Mutating a minibinder against a FAS1-like dehydratase domain

The target is a FAS1-like dehydratase domain-containing protein from Actinomycetota.

Target sequence: MAINLEMVGYEYPKSQPLVVTVSDIQNFCVAIGDRKPDYKSDLVAPPTFVISLIMQAMTFAMNDPKLNMDYARVVHADQKFDYNRPIFAGDVLTVRMRIADIRQKMGSDFVTFETQVLDQSQQLLATTTSLLIVRGTDGAA

Starting minibinder: DDYEEEVATLRAKPPKLKYQVTAHPADEPPPEVEPFDEDDPDVQVVRVELKAPPGKPPTMLEIIRALHRALGGDRLAWPRR

Modelled complex:
Amino acid sequence: MAINLEMVGYEYPKSQPLVVTVSDIQNFCVAIGDRKPDYKSDLVAPPTFVISLIMQAMTFAMNDPKLNMDYARVVHADQKFDYNRPIFAGDVLTVRMRIADIRQKMGSDFVTFETQVLDQSQQLLATTTSLLIVRGTDGAA
Amino acid sequence: DDYEEEVATLRAKPPKLKYQVTAHPADEPPPEVEPFDEDDPDVQVVRVELKAPPGKPPTMLEIIRALHRALGGDRLAWPRR
Repeated sequence: MAINLEMVGYEYPKSQPLVVTVSDIQNFCVAIGDRKPDYKSDLVAPPTFVISLIMQAMTFAMNDPKLNMDYARVVHADQKFDYNRPIFAGDVLTVRMRIADIRQKMGSDFVTFETQVLDQSQQLLATTTSLLIVRGTDGAA
Repeated sequence: DDYEEEVATLRAKPPKLKYQVTAHPADEPPPEVEPFDEDDPDVQVVRVELKAPPGKPPTMLEIIRALHRALGGDRLAWPRR
């Protein structure tokens, strides 16, 4: 079975609003090995925090039968973050993911997910780009 | 306390920032990826290579931790002057 190339350009629905709390940021910092979480209100999230906001959307896309991605063979090869501004506690954000590209090379599928992070005014806060490589896939060119 | 002043500065003058982590098993060559353009003086670009153990795919958490360590670890703040 082969990855569905017709899914290139497909946009998943926007998430429900995600309220970023001080606790969310603190818990993330602890989880990534920040040994001294000492932030208060008005906390600024570290640049990697956006991954916690897009994780559910990415997992959904990786398991989407329409895409037919063999997640058991997935390698996360590249991750880009492009920020217009930091995320702060109190932000109310939505995320919107699309399948930006699929390429087939040397028996593998190279899948690019692009996610926009939008603030409460629907202004672009950040764009993330995830490159996933699915190894040894059927139908690879 | 300097932290509150740092946060206020970030709110007033948010930097444009680009991070990129390229990850691959140590026994394989790095994947062919498009790097961010590093020639824009108004944008700070941070690039990190993560070599995962041989035969093991890198996890999202490992990618996040690699970036965290590259940025100095204990205080993942936005880059500042």

All structures and outcomes here come from computation, and none from measurement.

Q: In the binder's first helix, Tyr3 lies against the target's Leu43 and Val44, hydrogen-bonding to the latter's backbone. Its loop residue Trp78 touches the target's Val44, Tyr83 and Pro86 and bonds to Ala45's backbone. What is mutating tyrosine 3 to phenylalanine and tryptophan 78 to leucine likely to do to binding?

A: Likely enhance it, and this mutant becomes the running best. Phe3 rests on the target's Lys40 and Leu43, while Leu78 finds no lasting partner. With both hydrogen bonds gone, the contacts do not explain the gain.

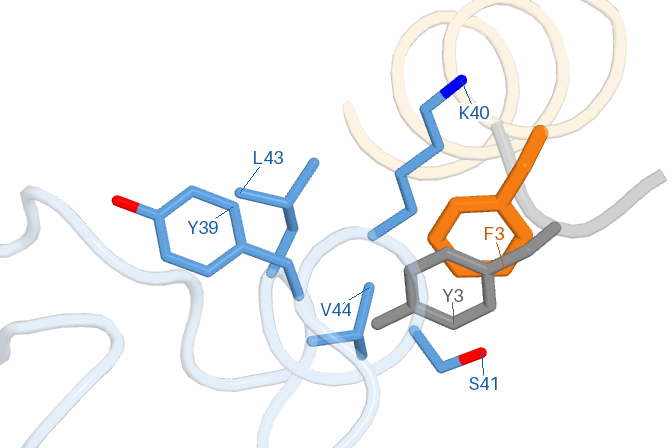
Tyrosine 3 (old side chain, gray) to phenylalanine (new, orange), with the target's Lys40, Leu43 and Val44 in blue. Dashes in these pictures mark polar contacts in a single prediction; the text follows the consensus of the predictions, so the two can differ.

Q: The same helix leans on the target's Phe88 through Leu10. With phenylalanine 3 to methionine and leucine 10 to lysine, is the mutant predicted to bind more tightly or more loosely than the running best?

A: Far more loosely, by prediction. Neither replacement holds a contact, and the binder's Val7 and Arg11 also leave Phe88. The helix probably needs its hydrophobic anchors.

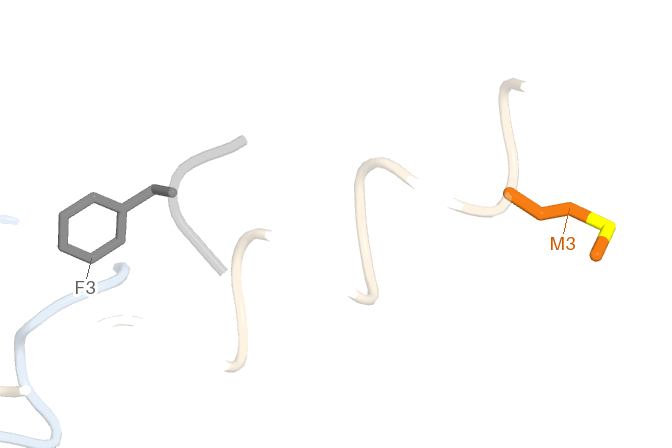
Phenylalanine 3 to methionine, with the old binder overlaid on the new pose and no target residue near enough to draw.

Q: The binder's loop residue Arg75 forms salt bridges with the target's Asp34 and Asp42, while Leu78 sits idle. Changing arginine 75 to phenylalanine and leucine 78 to tryptophan would impair predicted recognition. True?

A: True, recognition is expected to suffer. Trp78 recovers its bond to the target's Ala45, and Phe75 meets the target's Arg35, Ser41 and Pro46. That packing may be poor compensation for two lost salt bridges.

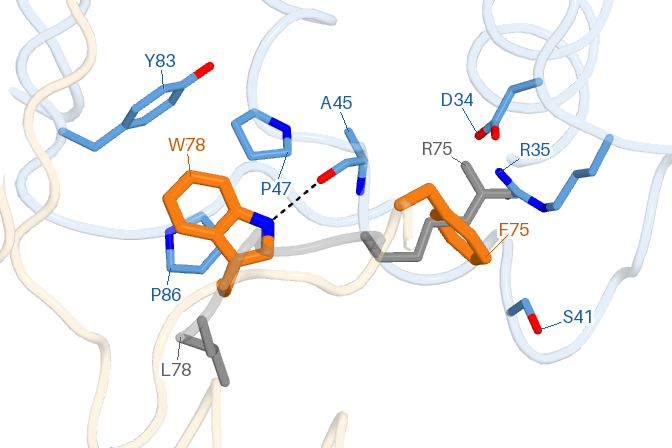
Arginine 75 to phenylalanine and leucine 78 to tryptophan, near the target's Asp34, Arg35, Ala45 and Tyr83.

Q: Binder Phe3 touches the target's Lys40 and Leu43, and Gln20, in the binder's strand, hydrogen-bonds to the target's Asp78 and touches Lys80. Do phenylalanine 3 to glutamine and glutamine 20 to tyrosine give tighter modelled binding than the running best?

A: No, predicted binding is much weaker. The binder cannot be placed reliably, so there are no contacts to interpret and neither mutation can be singled out.

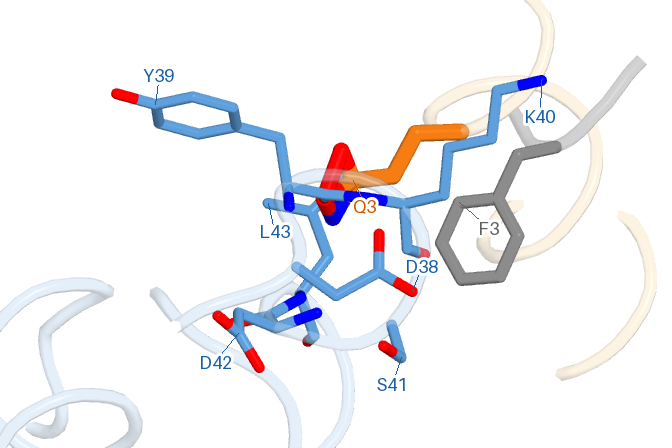
Phenylalanine 3 to glutamine, beside the target's Asp38 through Leu43.

Q: Binder Arg11 lies on the target's Phe88, and Ala23 pairs backbone to backbone with the target's Ala77. Is arginine 11 to methionine with alanine 23 to glutamate a neutral change for predicted binding?

A: No, it is predicted to be very detrimental. Met11 keeps Phe88 and adds the target's Arg85, but Glu23 loses the pairing. Fraying at this end of the strand is a plausible cause.

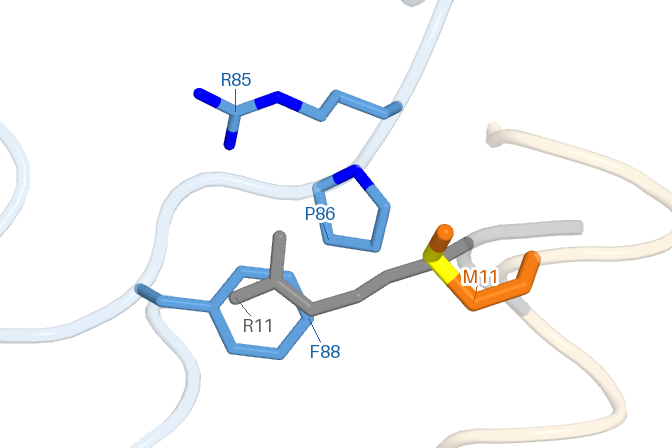
Arginine 11 to methionine near the target's Arg85, Pro86 and Phe88, with the old binder overlaid on the new pose.

Q: Binder Pro15 touches the target's Pro86, while Thr22 bonds to the target's Asp78 and Val33 rests against it. Ile64, in the binder's second helix, meets the target's Phe28, Ile32, Thr48 and Ile51. Would you expect proline 15 to valine, threonine 22 to isoleucine, valine 33 to leucine and isoleucine 64 to valine to improve on the running best?

A: No, the prediction is a long step backward. Leu33 keeps its contact, but Val15 and Ile22 only graze the target, and the shorter Val64 misses Thr48. Isoleucine has no hydroxyl to offer Asp78, and several such losses probably add up.

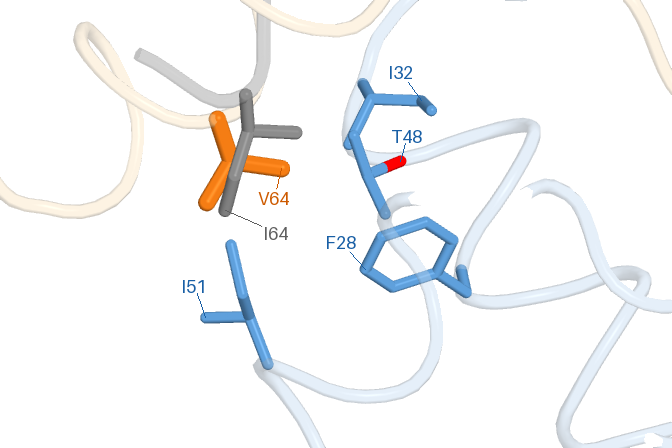
Isoleucine 64 to valine, among the target's Phe28, Ile32, Thr48 and Ile51.

Q: Besides Phe3 on the target's Lys40 and Leu43, the binder sets Val7 on Phe88, Tyr19 on Pro47, Phe81 and Tyr83, and Ile63 on His76 and Gln79. What are phenylalanine 3 to tyrosine, valine 7 to alanine, tyrosine 19 to arginine and isoleucine 63 to valine likely to do to binding?

A: Likely diminish it greatly. Tyr3 stays engaged, but Ala7 falls short of the target, Val63 keeps only His76, and Arg19 retains just a backbone bond to Phe81. A charged side chain presumably suits that ring-lined patch poorly, though the other losses may matter too.

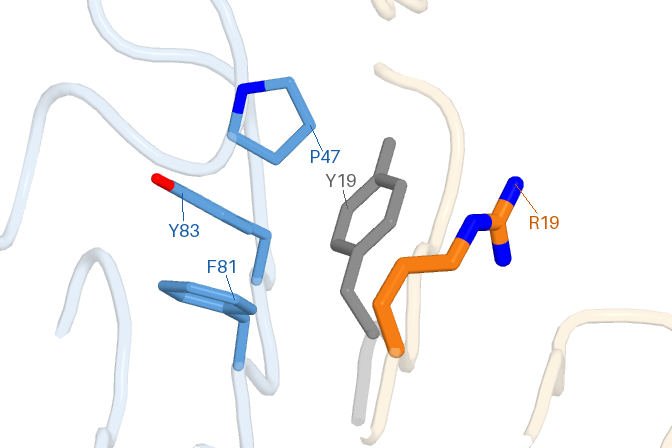
Tyrosine 19 to arginine, facing the target's Pro47, Phe81 and Tyr83.

Q: At the start of the binder's strand, Lys16 brushes the target's Tyr83 and Asn84, and Leu17 pairs with Tyr83's backbone. Do lysine 16 to aspartate and leucine 17 to glutamine make a tighter or a looser predicted binder?

A: Looser, in the model. Gln17 preserves the pairing and Asp16 still brushes Tyr83, so the local contacts offer little explanation.

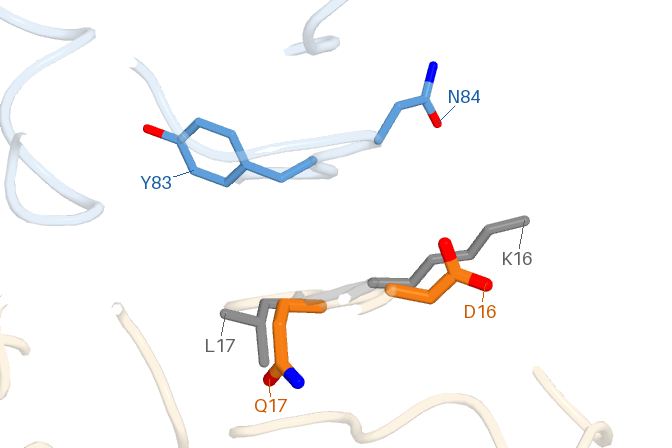
Lysine 16 to aspartate and leucine 17 to glutamine, beside the target's Tyr83 and Asn84.

Q: Binder Pro15 rests on the target's Pro86, and Leu67, in the second helix, fits against the target's Thr48 and Phe81. Proline 15 to valine with leucine 67 to tyrosine would impair predicted recognition. True?

A: True, and the computed loss is large. Val15 leaves Pro86, and Tyr67 keeps only Thr48. Proline's rigidity may help position the loop, and an aromatic ring may be too bulky for leucine's niche.

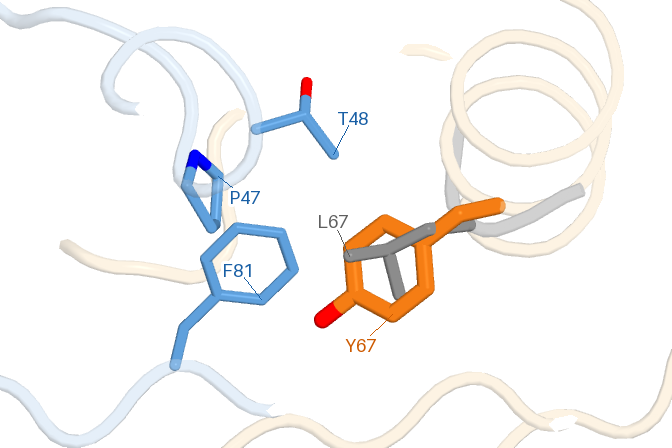
Leucine 67 to tyrosine, near the target's Pro47, Thr48 and Phe81.

Q: The binder's Phe3 touches the target's Lys40 and Leu43, its Lys18 and Gln20 bond to Asp82 and Asp78 respectively, and its Arg75 bridges to Asp34 and Asp42. Do phenylalanine 3 to tyrosine, lysine 18 to arginine, glutamine 20 to arginine and arginine 75 to tyrosine tighten predicted binding?

A: No, modelled binding is far weaker. Tyr3 gains backbone hydrogen bonds and Arg18 keeps its salt bridge. Arg20 pairs with Asp78 but sits near the target's positively charged Lys80, while Tyr75 forfeits both salt bridges. Repulsion and lost charge pairing may both contribute.

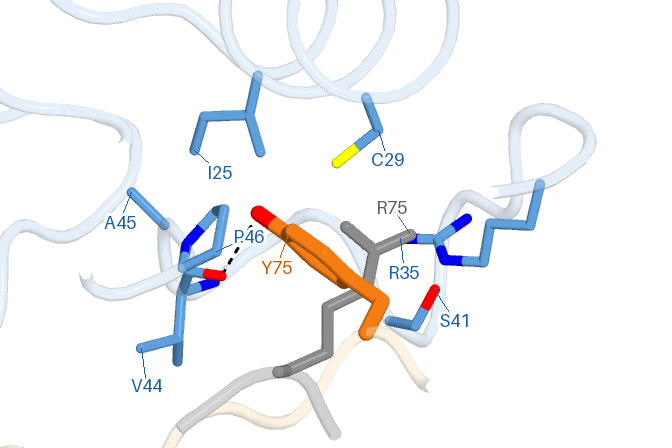
Arginine 75 to tyrosine near the target's Cys29, Arg35 and Pro46, with the old binder overlaid on the new pose.

Q: Binder Glu34 bonds through its backbone to the target's Lys80, and Pro58 skims Val75 and His76. Binder Met60 nestles among the target's Ile51, Met55, Met58 and His76, and Leu67 meets Thr48 and Phe81. Are glutamate 34 to tryptophan, proline 58 to tyrosine, methionine 60 to tyrosine and leucine 67 to phenylalanine together neutral for predicted binding?

A: No, they are predicted to do considerable harm. Trp34 and Tyr58 change little, and Tyr60 adds a hydrogen bond to the target's Gln79. However, Phe67 loses Phe81, as Tyr67 did, and the binder's Ile63 and Leu71 also shed contacts. The added rings may keep the helix from seating properly.

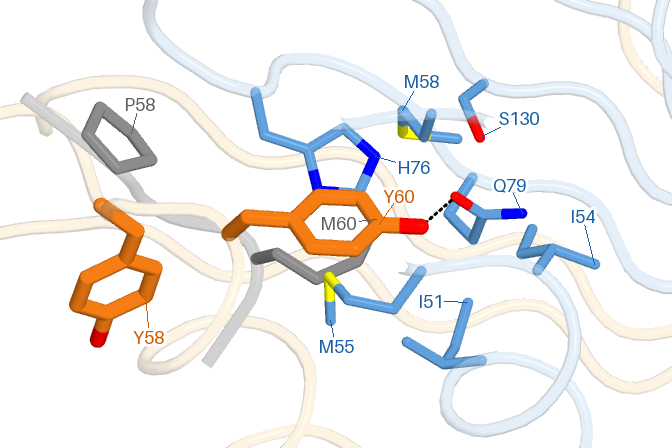
Methionine 60 to tyrosine and proline 58 to tyrosine, near the target's Ile51, Met55, His76 and Gln79.

Q: Binder Phe3 lies on the target's Lys40 and Leu43, while Pro35, in a loop, has no regular partner. Would you expect phenylalanine 3 to tryptophan and proline 35 to glycine to improve on the running best?

A: Yes, it is a predicted improvement and the new running best. Trp3 covers the target's Lys40 and Ser41 and hydrogen-bonds to Lys40's backbone, while Gly35 just grazes Lys80. A ring that also donates a hydrogen bond may help, as may a more flexible loop.

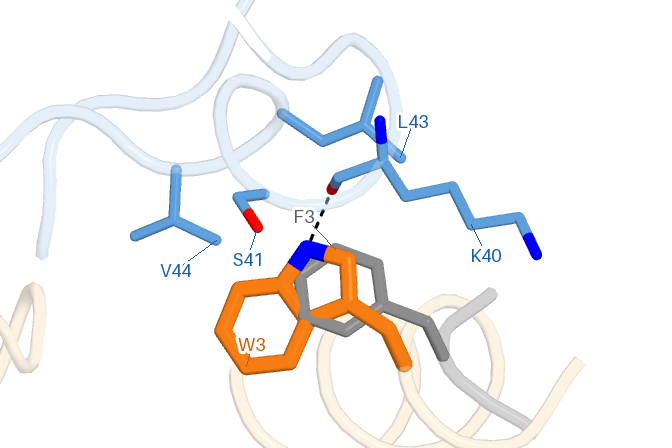
Phenylalanine 3 to tryptophan, against the target's Lys40, Ser41 and Leu43.

Q: Binder Trp3 now holds the target's Lys40 and Ser41, Leu17 and Ala23 pair with the backbones of Tyr83 and Ala77, and Leu78 remains idle. What are tryptophan 3 to tyrosine, leucine 17 to glycine, alanine 23 to glycine and leucine 78 to tryptophan likely to do to binding?

A: Likely enhance it, and all four carry forward in the running best. Tyr3 bonds to the backbones of the target's Ser41 and Leu43, and both glycines keep their pairing. Trp78 bonds to the target's Ala45 and lies against Pro47, Tyr83 and Pro86. Tyr3 and Trp78 each appeared in poorer mutants too, so their value seems to depend on the accompanying mutations.

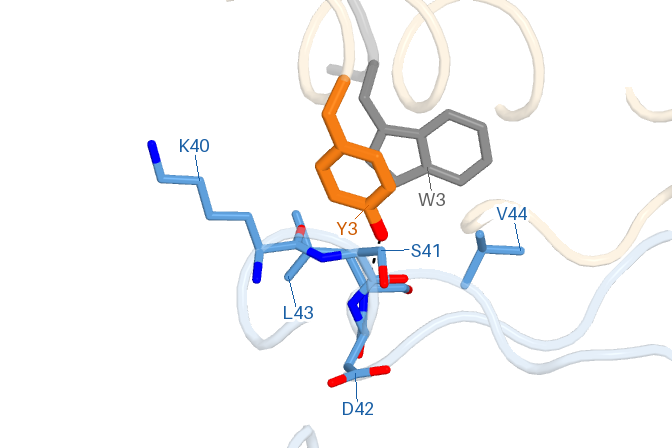
Tryptophan 3 to tyrosine, alongside the target's Lys40, Ser41 and Leu43.

Q: Binder Tyr3 grips the target's Lys40, Ser41 and Leu43, Gly17 pairs with Tyr83, Tyr19 touches Pro47, Phe81 and Tyr83, and His68 meets Ile32 and Pro46 while bonding to Thr48. Do tyrosine 3 to histidine, glycine 17 to methionine, tyrosine 19 to isoleucine and histidine 68 to serine make a tighter or a looser predicted binder?

A: Much looser, by prediction. Met17 keeps the pairing, but His3 disengages, Ile19 loses Tyr83, and Ser68 scarcely reaches Thr48. Shrinking three side chains probably leaves too much of the target uncovered.

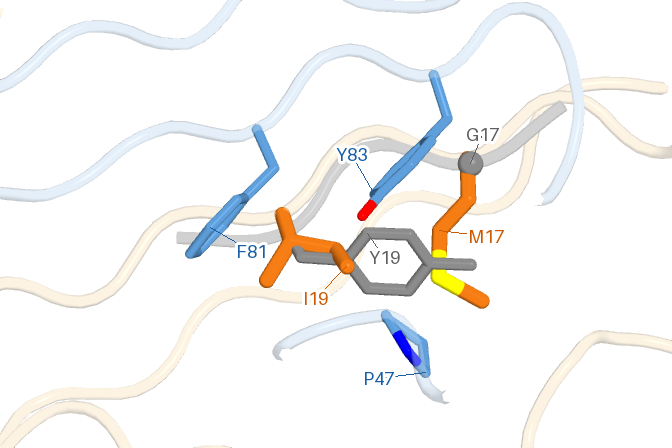
Tyrosine 19 to isoleucine and glycine 17 to methionine, by the target's Pro47, Phe81 and Tyr83.

Q: Binder Glu34 makes its backbone bond to the target's Lys80, and Ile63 touches the target's His76. Glutamate 34 to tyrosine with isoleucine 63 to leucine would impair predicted recognition. True?

A: Not true; computed recognition stays about steady, and the running best stands. Both contacts survive, presumably because one needs only a backbone and the other accepts a similar hydrophobic side chain.

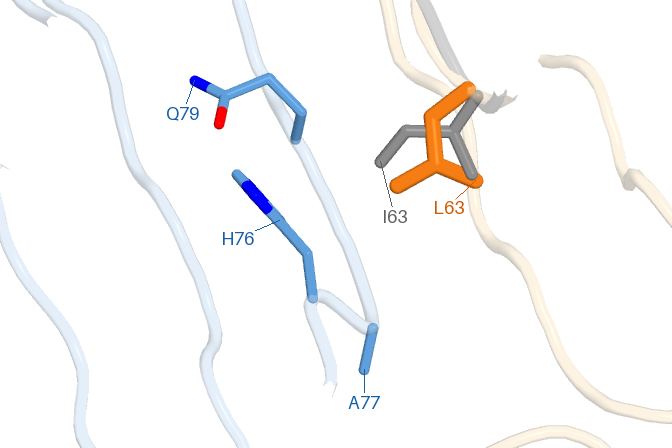
Isoleucine 63 to leucine, near the target's His76, Ala77 and Gln79.

Q: Binder Lys16 now rests on the target's Asn84, and Phe36, in a loop, lies over the target's Lys80 and Asp82. Do lysine 16 to arginine and phenylalanine 36 to arginine give tighter modelled binding than the running best?

A: No, predicted binding is weaker. Arg16 keeps Asn84, but Arg36 makes no lasting contact, even with Asp82. Losing the ring's flat packing surface is the likelier cause.

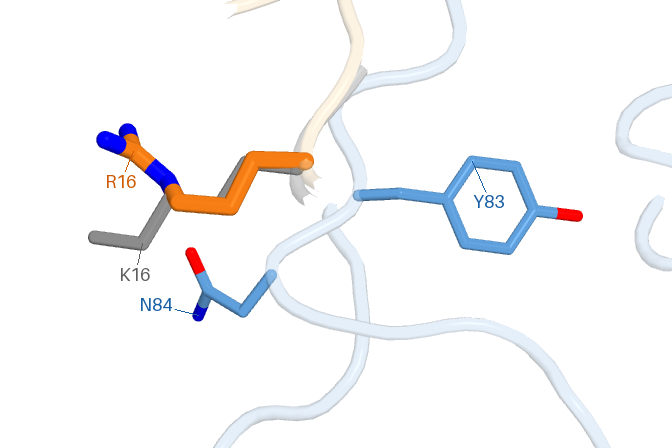
Lysine 16 to arginine, next to the target's Tyr83 and Asn84.

The best design overall is the mutant that introduced Gly17 and Gly23, with a confidently modelled interface and a predicted standing far above the start. Since Tyr3 and Trp78 have returned, it differs from the start only by glycines at 17, 23 and 35, and the contacts do not fully explain so large a gain.

Final minibinder: DDYEEEVATLRAKPPKGKYQVTGHPADEPPPEVEGFDEDDPDVQVVRVELKAPPGKPPTMLEIIRALHRALGGDRLAWPRR

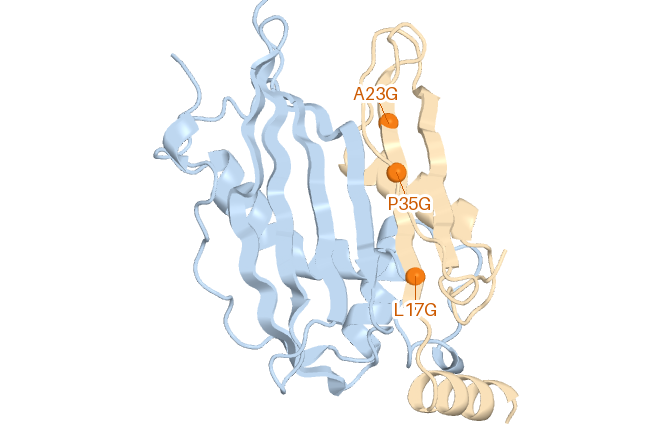
The final complex, with the target pale blue, the binder pale orange and the positions changed from the start as orange spheres.

Most mutations came in groups, so lessons about single positions are tentative. The predictions favor a binder strand whose positions 17, 19, 21 and 23 pair with the target's backbone from Tyr83 to Ala77. Along it, they favor Tyr19 over the target's Pro47, Phe81 and Tyr83, Lys18 opposite Asp82, and the neutral polar Gln20 and Thr22 beside Asp78, with Phe36 covering Lys80 and Asp82.

They also favor a large aromatic residue at binder position 3, ideally one that bonds to the target's backbone around Lys40 to Leu43, with hydrophobic Val7 and Leu10 on Phe88 and Pro15 on Pro86. The second helix does best with Met60, Ile64 and Leu67 against the target's largely nonpolar surface around Ile51 and Phe81, and His68 bonding to Thr48. Binder Trp78 can add a bond to the target's Ala45.

The predictions argue against shrinking these anchors, against charged residues at binder positions 10, 19, 20, 23 and 36, and against aromatic rings in place of the binder's Leu67 or Arg75.